Interviewer: What chemical problem does this site pose for a binder?

Designer: It mixes very different surfaces. The target is a bacterial ABM domain-containing protein, and here a helix with several small side chains lies beside a strand rich in charged ones. A nanobody has to fit both without burying polar groups that find no partner. Every structure and outcome we discuss is computed, not measured.

Interviewer: The target sequence is: MRRARQFLSLAAPPVYSRFMTAPVLEIAMLNVRPGQTAEFEAAFAQAGRLIASIPGYRRHELQRCLEDAHKYVLLVWWDTLEAHTVGFRGSAEYGQWRALLHHFYDPFPVVEHFVPVTLPNS

The starting nanobody is: QVQLAESGGGLVQPGGSLRLSCSASGGSFDFDKMGWYRQAPGKQRELVASIISYLIVYTNYADSVKGRFTISRDNVEKRVYLEMNNLKPEDTAVYYCNAANEDGRYWGQGTQVTVSS

Predicted complex (target, then binder):
């Protein structure tokens, strides 16, 4: 009788691989005010730890546009959409992120999210 | 595929020290964020320490371990470490290494740390 409970010990692995969903990619095109790119990059270096501390964060990149030296793309990979839209956006860290960065943008960026597409014949 | 493996756990008296090591194999060591989590019996898994290595290196610690634990990373040896000093009975748990990149989140199998007199 007692053994029936023991075999169910589904000592479930960490919350882990059974939820191997595709990452969610956040993308924002950032238009930094002329003459402020060096200050922006320094501020971004400080701000990076804020977003990286959020549960569900995986990785981020900031890349400069070759055609427009004041334009950047921000790429952030999240475990889920909600890790960004609820978790980060609802955090104290997001308040600090805004204070460090949002004044650099003109116009303010549109933020969009993407998931991988599986293509035929791949 | 990346595989993480922890080592360095064991039994130690209160006030003692341990150094946990996590090795990565089977893929590139391309992780912006790596960390240590722990889970005590009957409790939820909690973050202990994380190290973020994008542009600037940041470390982050749970309040309960600040000043006692230190996380570090060796990209040549593909390892992350947790130095644990002044250990307390409440530090008793299974400790898990964690890393994430754009492809996924990876966990080790865990190593037991027991702090008891």
């Amino acid at each position: 009788m007692r053994r029936a409970r023991q075999f169910l010990s589904l000592a479930a692995p960490p919350v882990y691989s059974r939820f191997m969903t595709a990452p969610v990619l956040e993308i924002a095109m950032l238009n930094v005010r002329p003459g402020q790119t060096a200050e922006f990059e320094a501020a971004f270096a400080q701000a990076g730890r804020l977003i990286a501390s959020i549960p569900g964060y995986r990785r981020h990149e900031l890349q400069r546009c070759l055609e427009d030296a004041h334009k950047y793309v921000l790429l952030v990979w999240w475990d889920t959409l909600e890790a960004h839209t609820v978790g980060f956006r609802g955090s104290a860290e997001y308040g600090q992120w805004r204070a460090l960065l949002h004044h650099f943008y003109d116009p303010f960026p549109v933020v969009e999210h993407f998931v991988p597409v599986t293509l035929p014949n791949s | 595929q990346v595989q993480l493996a922890e080592s360095g756990g064991g039994l130690v008296q209160p006030g003692g020290s341990l150094r946990l090591s996590c090795s990565a194999s089977g893929g590139s060591f391309d992780f912006d964020k790596m960390g240590w989590y722990r889970q005590a019996p009957g409790k939820q898994r909690e973050l202990v320490a994380s190290i973020i290595s994008y542009l600037i290196v940041y470390t982050n610690y749970a309040d309960s371990v600040k000043g006692r634990f230190t996380i570090s990373r060796d990209n040549v040896e593909k390892r992350v470490y947790l130095e644990m000093n002044n250990l307390k009975p409440e530090d008793t748990a299974v400790y898990y290494c964690n890393a994430a990149n754009e492809d996924g989140r990876y966990w080790g199998q865990g190593t037991q740390v027991t702090v008891s007199s």

Numbering runs sequentially along each chain, with no antibody scheme. Each variant is compared with the parent, the best design so far, and every swap is in the nanobody. Does Y54S, in CDR2, compromise recognition of the target?

Designer: The starting design has no reliable pose, so I can't assign contacts to any of its residues. But yes, predicted recognition is compromised. Serine gives up the aromatic ring, and the placement stays uncertain.

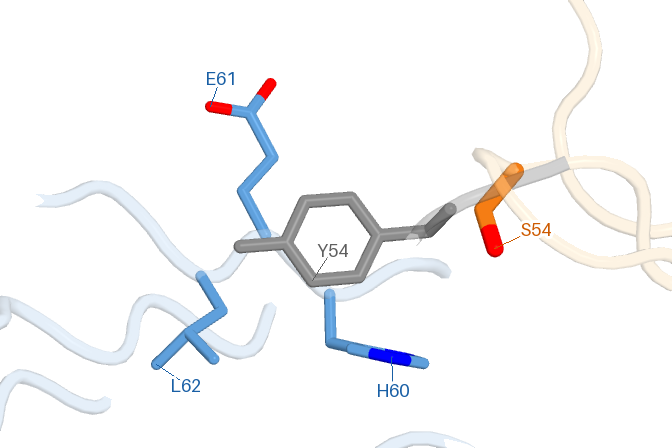
Y54S near target His60, Glu61 and Leu62, with the old side chain gray, the new one orange and target residues blue. The close-ups each come from a single predicted structure, whose polar contacts are dashed; the text goes by what most predictions agree on, which may be fewer bonds.

Interviewer: Take D32G in CDR1 with I56N in CDR2. What is the predicted consequence for binding?

Designer: Decline. One swap removes a charge and the other makes a hydrophobic position polar, but with no trustworthy pose I can't blame either.

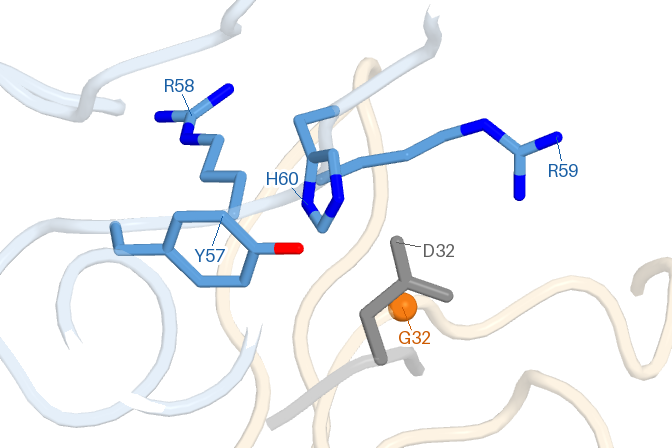
D32G with target Tyr57, Arg58, Arg59 and His60.

Interviewer: Is N101T, in CDR3, an improvement over the parent?

Designer: No, it's a predicted step backward. A branched alcohol replaces an amide, and there are no dependable contacts to explain the loss.

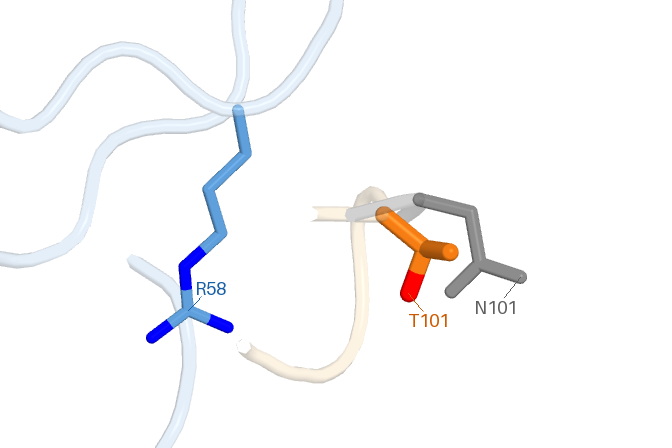
N101T beside target Arg58.

Interviewer: How does I52L, in CDR2, compare with the parent?

Designer: It probably underperforms. Moving the branch point keeps the size and hydrophobicity, and the model still can't place the nanobody.

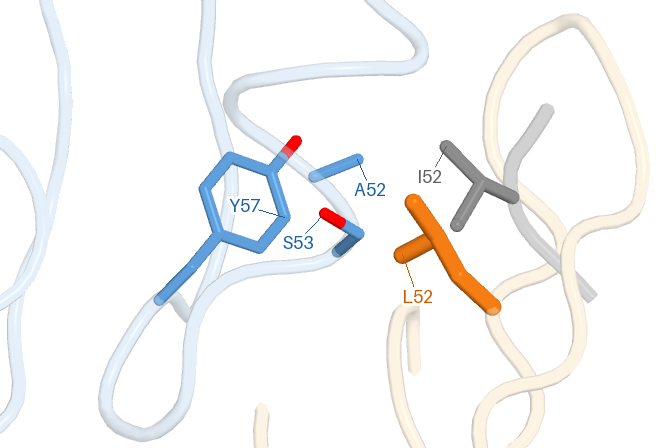
I52L with target Ala52, Ser53 and Tyr57.

Interviewer: Does a polar residue there, I52N, compromise recognition?

Designer: Yes, the prediction is worse, and the pose remains unsettled. Polarity alone can't account for both results, since leucine also loses.

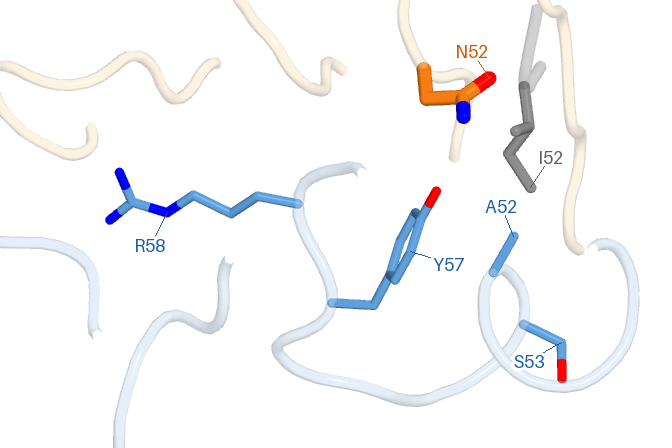
I52N with target Ala52, Ser53, Tyr57 and Arg58.

Interviewer: Give me a verdict on Y54F together with G104A in CDR3.

Designer: Decline, as modelled. The pair removes a hydroxyl and restricts a flexible backbone position. Without a credible complex, I can't say which matters.

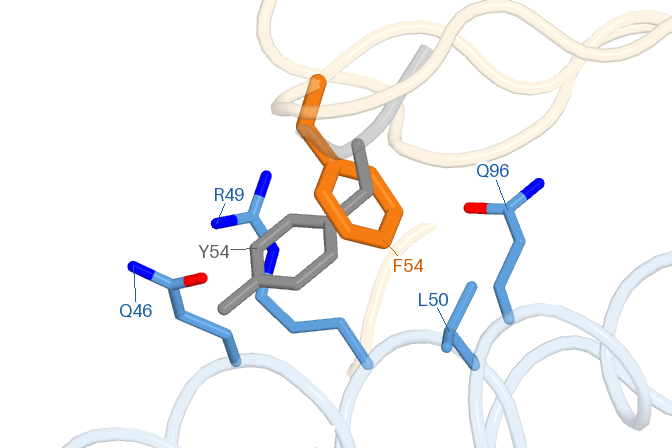
Y54F near target Gln46, Arg49, Leu50 and Gln96, with the old binder laid onto the new pose.

Interviewer: Is Y54F paired with I56Y an improvement?

Designer: No, it's another predicted step backward, with no firm pose. Both pairs contain Phe54, but neither isolates it.

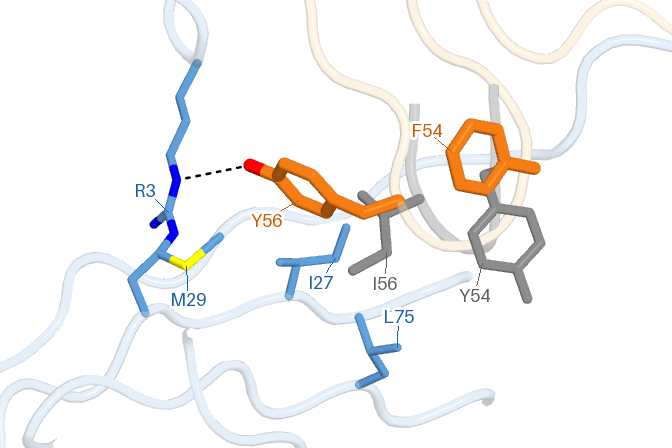
Y54F and I56Y near target Arg3, Ile27, Met29 and Leu75, with the old binder laid onto the new pose.

Interviewer: How would you evaluate I52M with E102F in CDR3?

Designer: It probably underperforms the parent. A flexible side chain and a ring in place of an acid leave the docking unresolved.

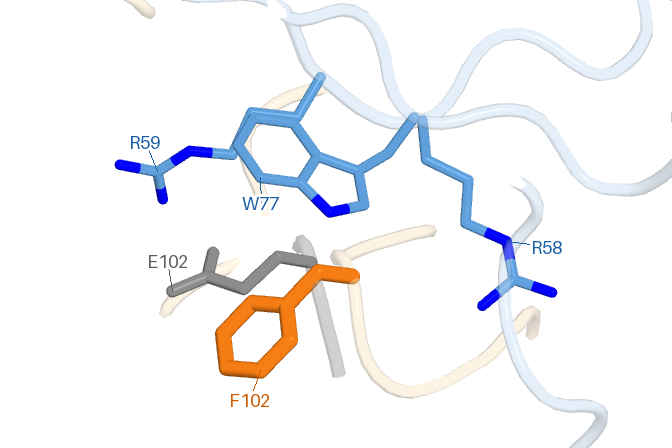
E102F with target Arg58, Arg59 and Trp77.

Interviewer: Do I56D and R105F, the latter in CDR3, compromise recognition?

Designer: Yes, in the prediction. Both make the nanobody more negative, though no reliable contacts link that to the result. The starting design is still the parent.

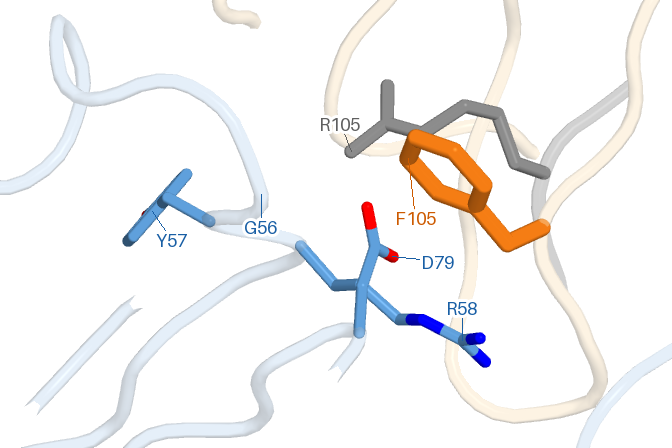
R105F with target Gly56, Tyr57, Arg58 and Asp79.

Interviewer: What's your word for L55A, in CDR2?

Designer: Leu55 has no assignable partner, and the predicted result is improvement. The nanobody now takes a credible pose, with its Ala55 against target Ala45 on the helix. I infer that leucine is too bulky for that close approach, while a methyl group fits. This variant becomes the parent.

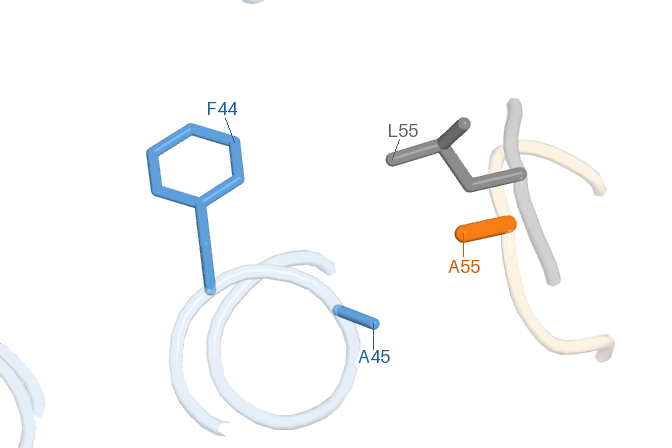
L55A with target Phe44 and Ala45.

Interviewer: Is D30N in CDR1, combined with I52Y, an improvement over that parent?

Designer: In the parent, our Asp30 makes a salt bridge and a backbone hydrogen bond with target Arg59, and our Ile52 rests on target Ala52. And yes, the pair is a large predicted improvement. Tyr52 spreads across target Gly48, Arg49, Ala52 and His60, and hydrogen-bonds to the Gly48 backbone. Asn30 only grazes Arg59, and our Lys33 loses its packing against target Ala52 and Tyr57.

Interviewer: Why would that trade pay?

Designer: Glycine and alanine leave room on a helix face, and a broad ring may fill it, bridging to the strand as the nonaromatic residues tried there might not. But those were tried in a different parent, and these two swaps arrive together, so neither gets sole credit. Both carry forward.

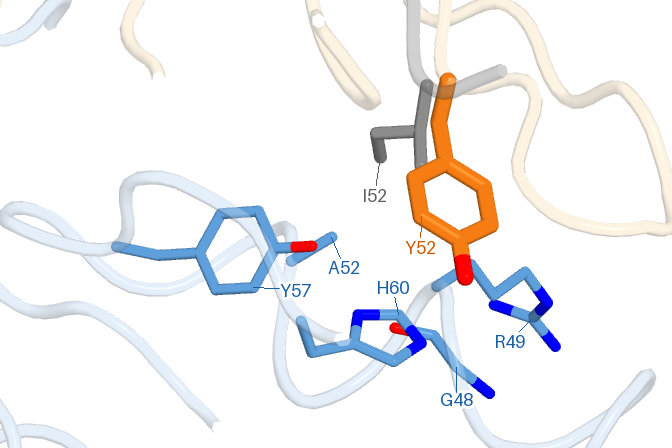
I52Y with target Gly48, Arg49, Ala52, Tyr57 and His60.

Interviewer: How does Y54N compare with the parent?

Designer: Our Tyr54 lies along target His60 and Glu61 and hydrogen-bonds to the Leu62 backbone. The variant probably underperforms. Asn54 just brushes His60, the pose shifts, and our Asp32 loses its packing against target Arg59. Asparagine, like serine, is likely too short to cover the strand and reach that backbone.

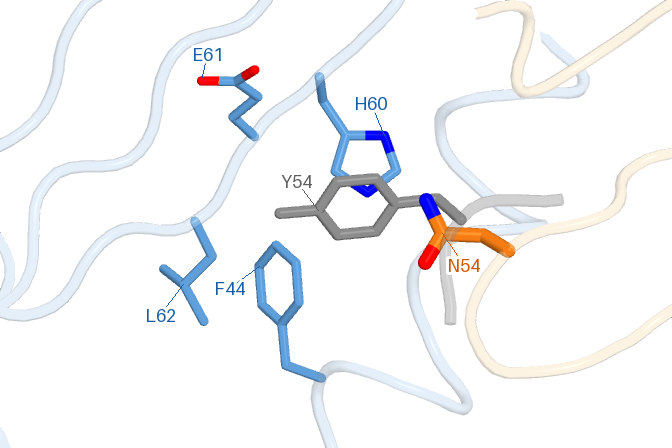
Y54N with target Phe44, His60, Glu61 and Leu62.

Interviewer: Do I56V and Y58G, both in CDR2, compromise recognition?

Designer: Our Ile56 sits against target Ala45 and Gln46, and our Tyr58 against Arg49. Yes, predicted recognition is severely compromised, and the model no longer settles on a pose. Both swaps strip away surface that covers the helix. Losing a whole ring is the larger change, but their effects aren't separated.

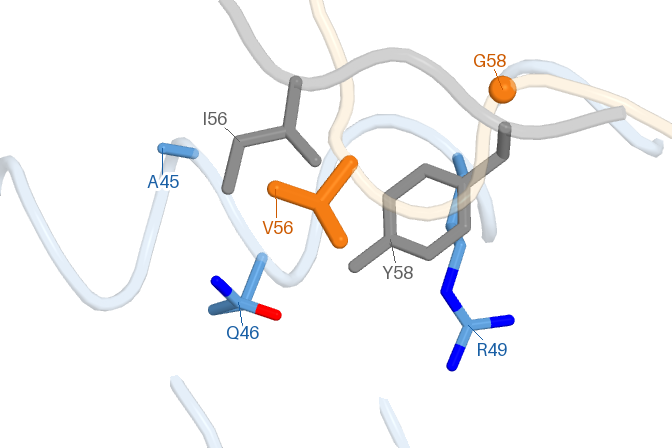
I56V and Y58G with target Ala45, Gln46 and Arg49, the variant laid onto the earlier design's pose.

Interviewer: How would you sum up D32N?

Designer: Our Asp32 hydrogen-bonds to target Tyr57 and the His60 backbone, and leans on Arg59. The prediction is improvement, and a large one. Asn32 keeps both bonds and adds one to the His60 side chain, though it no longer leans on Arg59. Our Asn30 gains a backbone hydrogen bond with Arg59, and our Lys33 regains its packing against target Ala52.

Interviewer: What could an amide offer over an acid of the same size?

Designer: It donates hydrogen bonds as well as accepting them, and it costs less to remove from water. That probably suits this enclosed polar spot, even with an arginine nearby. Glycine could offer no side-chain bonds at all. Asn32 joins the parent.

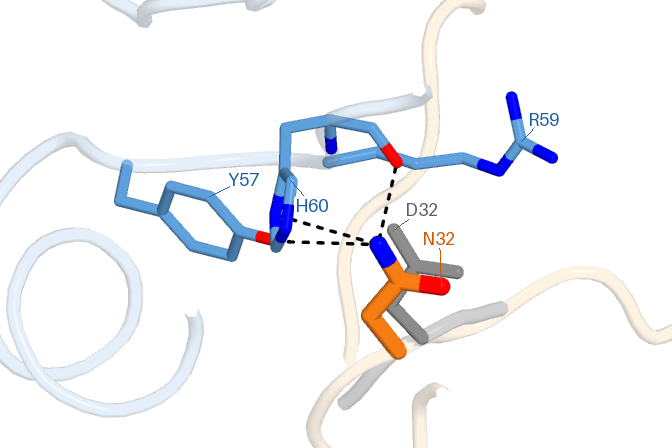
D32N with target Tyr57, Arg59 and His60.

Interviewer: Is A55D an improvement?

Designer: Our Ala55 touches target Ala45. No, the swap is a predicted step backward. Asp55 still touches Ala45, so lost contact doesn't explain it. A carboxylate beside a methyl group may shed water without gaining a partner. With the leucine result, that suggests a need for something both small and nonpolar.

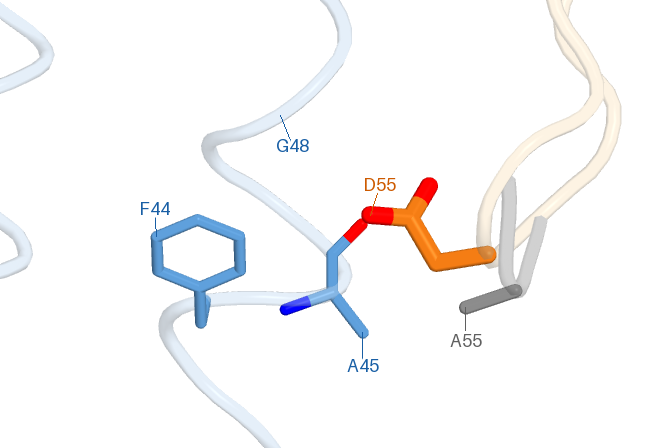
A55D with target Phe44, Ala45 and Gly48.

Interviewer: How do you rate Y54W with G104E?

Designer: Our Tyr54 still spans target His60 to Leu62, while our Gly104 makes only glancing contact with target Arg58. The variant probably underperforms the parent by a wide margin, and its pose becomes unreliable. Tryptophan is bulkier and lacks the hydroxyl, while glutamate may crowd or strain CDR3. Either could be responsible.

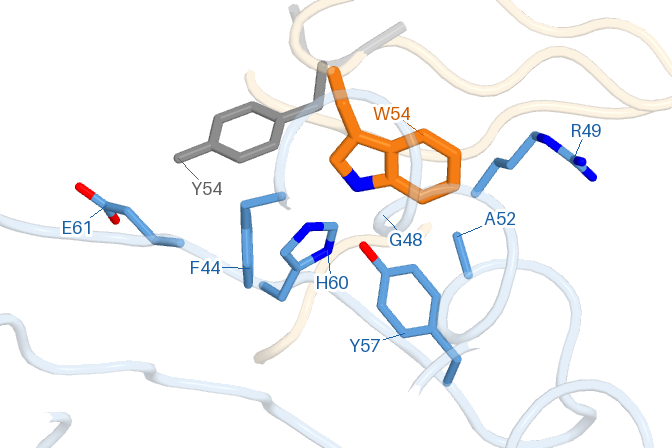
Y54W with target Phe44, Gly48, Arg49, Ala52, Tyr57, His60 and Glu61, the variant laid onto the earlier design's pose.

Interviewer: Do G104Q and R105K compromise recognition?

Designer: Next to that glycine, our Arg105 forms a salt bridge with target Asp79 and a hydrogen bond to the Tyr57 backbone. Yes, predicted recognition is badly compromised, with no dependable pose. Lysine keeps the charge but may not reach both partners as arginine's forked tip can. Position 104 could also be the cause: every variant replacing its glycine loses, though each carries a second swap.

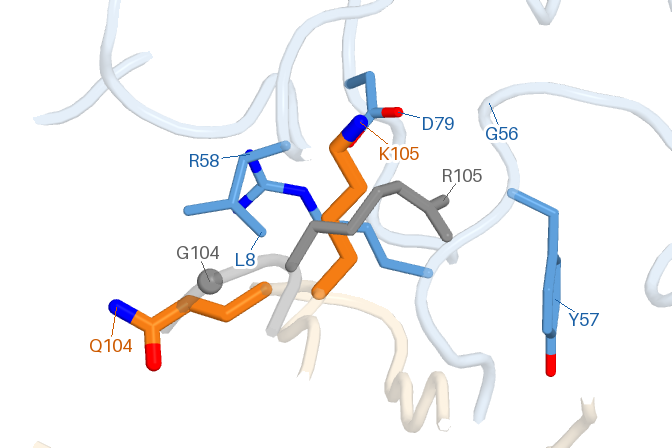
R105K and G104Q with target Leu8, Gly56, Tyr57, Arg58 and Asp79, the variant laid onto the earlier design's pose.

Interviewer: And K33Q, in CDR1?

Designer: Our Lys33 lies against target Ala52 and hydrogen-bonds to its backbone. The prediction is decline, a steep one, and the model loses its hold on the pose. Lysine's positive tip may suit an exposed carbonyl near the end of the helix, which shorter, neutral glutamine would serve less well.

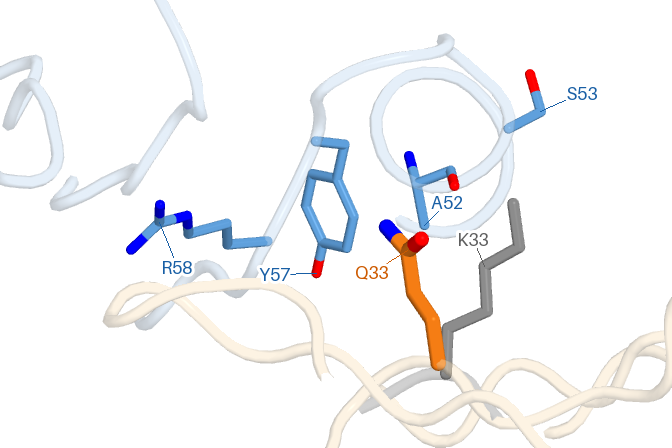
K33Q with target Ala52, Ser53, Tyr57 and Arg58, the variant laid onto the earlier design's pose.

Interviewer: Which design comes out best overall?

Designer: The one carrying L55A, D30N, I52Y and D32N. It is predicted to be far better than the start, with a confidently modelled interface. Its sequence is: QVQLAESGGGLVQPGGSLRLSCSASGGSFNFNKMGWYRQAPGKQRELVASIYSYAIVYTNYADSVKGRFTISRDNVEKRVYLEMNNLKPEDTAVYYCNAANEDGRYWGQGTQVTVSS

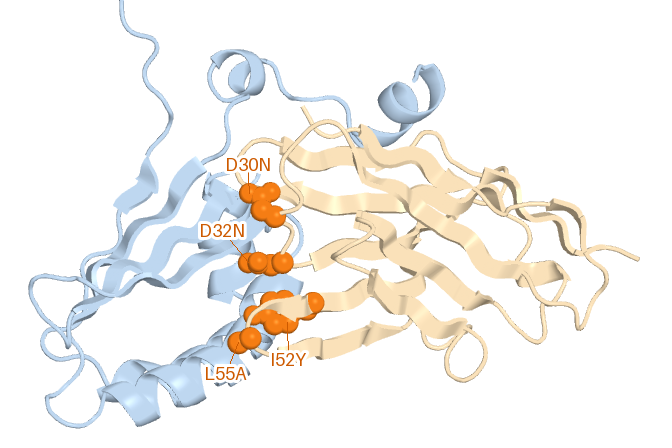
The whole final complex, with the target pale blue, the nanobody pale orange and side chains that differ from the start as orange spheres.

Interviewer: So what does this target want from a binder?

Designer: Along its helix, the predictions favor a close fit from CDR2: small, nonpolar Ala55 against target Ala45, with Tyr52, Ile56 and Tyr58 covering the surface around it. Tyr52 keeps its broad packing in the final model, though not its bond to target Gly48. From CDR1, Lys33 holds the target's Ala52 backbone.

Along the strand, they favor hydrogen bonding, from the neutral amide of Asn32, the backbone contact of Asn30 and the long reach of Tyr54. CDR3 supplies salt bridges, Glu102 to target Arg59 and Arg105 to target Asp79. Glu102 also meets target Trp77, and our Ala100 meets target Arg58.

The predictions argue against bulk or negative charge at binder position 55, a short side chain at 54, an acid at 32 and glutamine at 33. Less certainly, because the swaps come in pairs, they discourage trimming Ile56 and Tyr58 or replacing Gly104 and Arg105.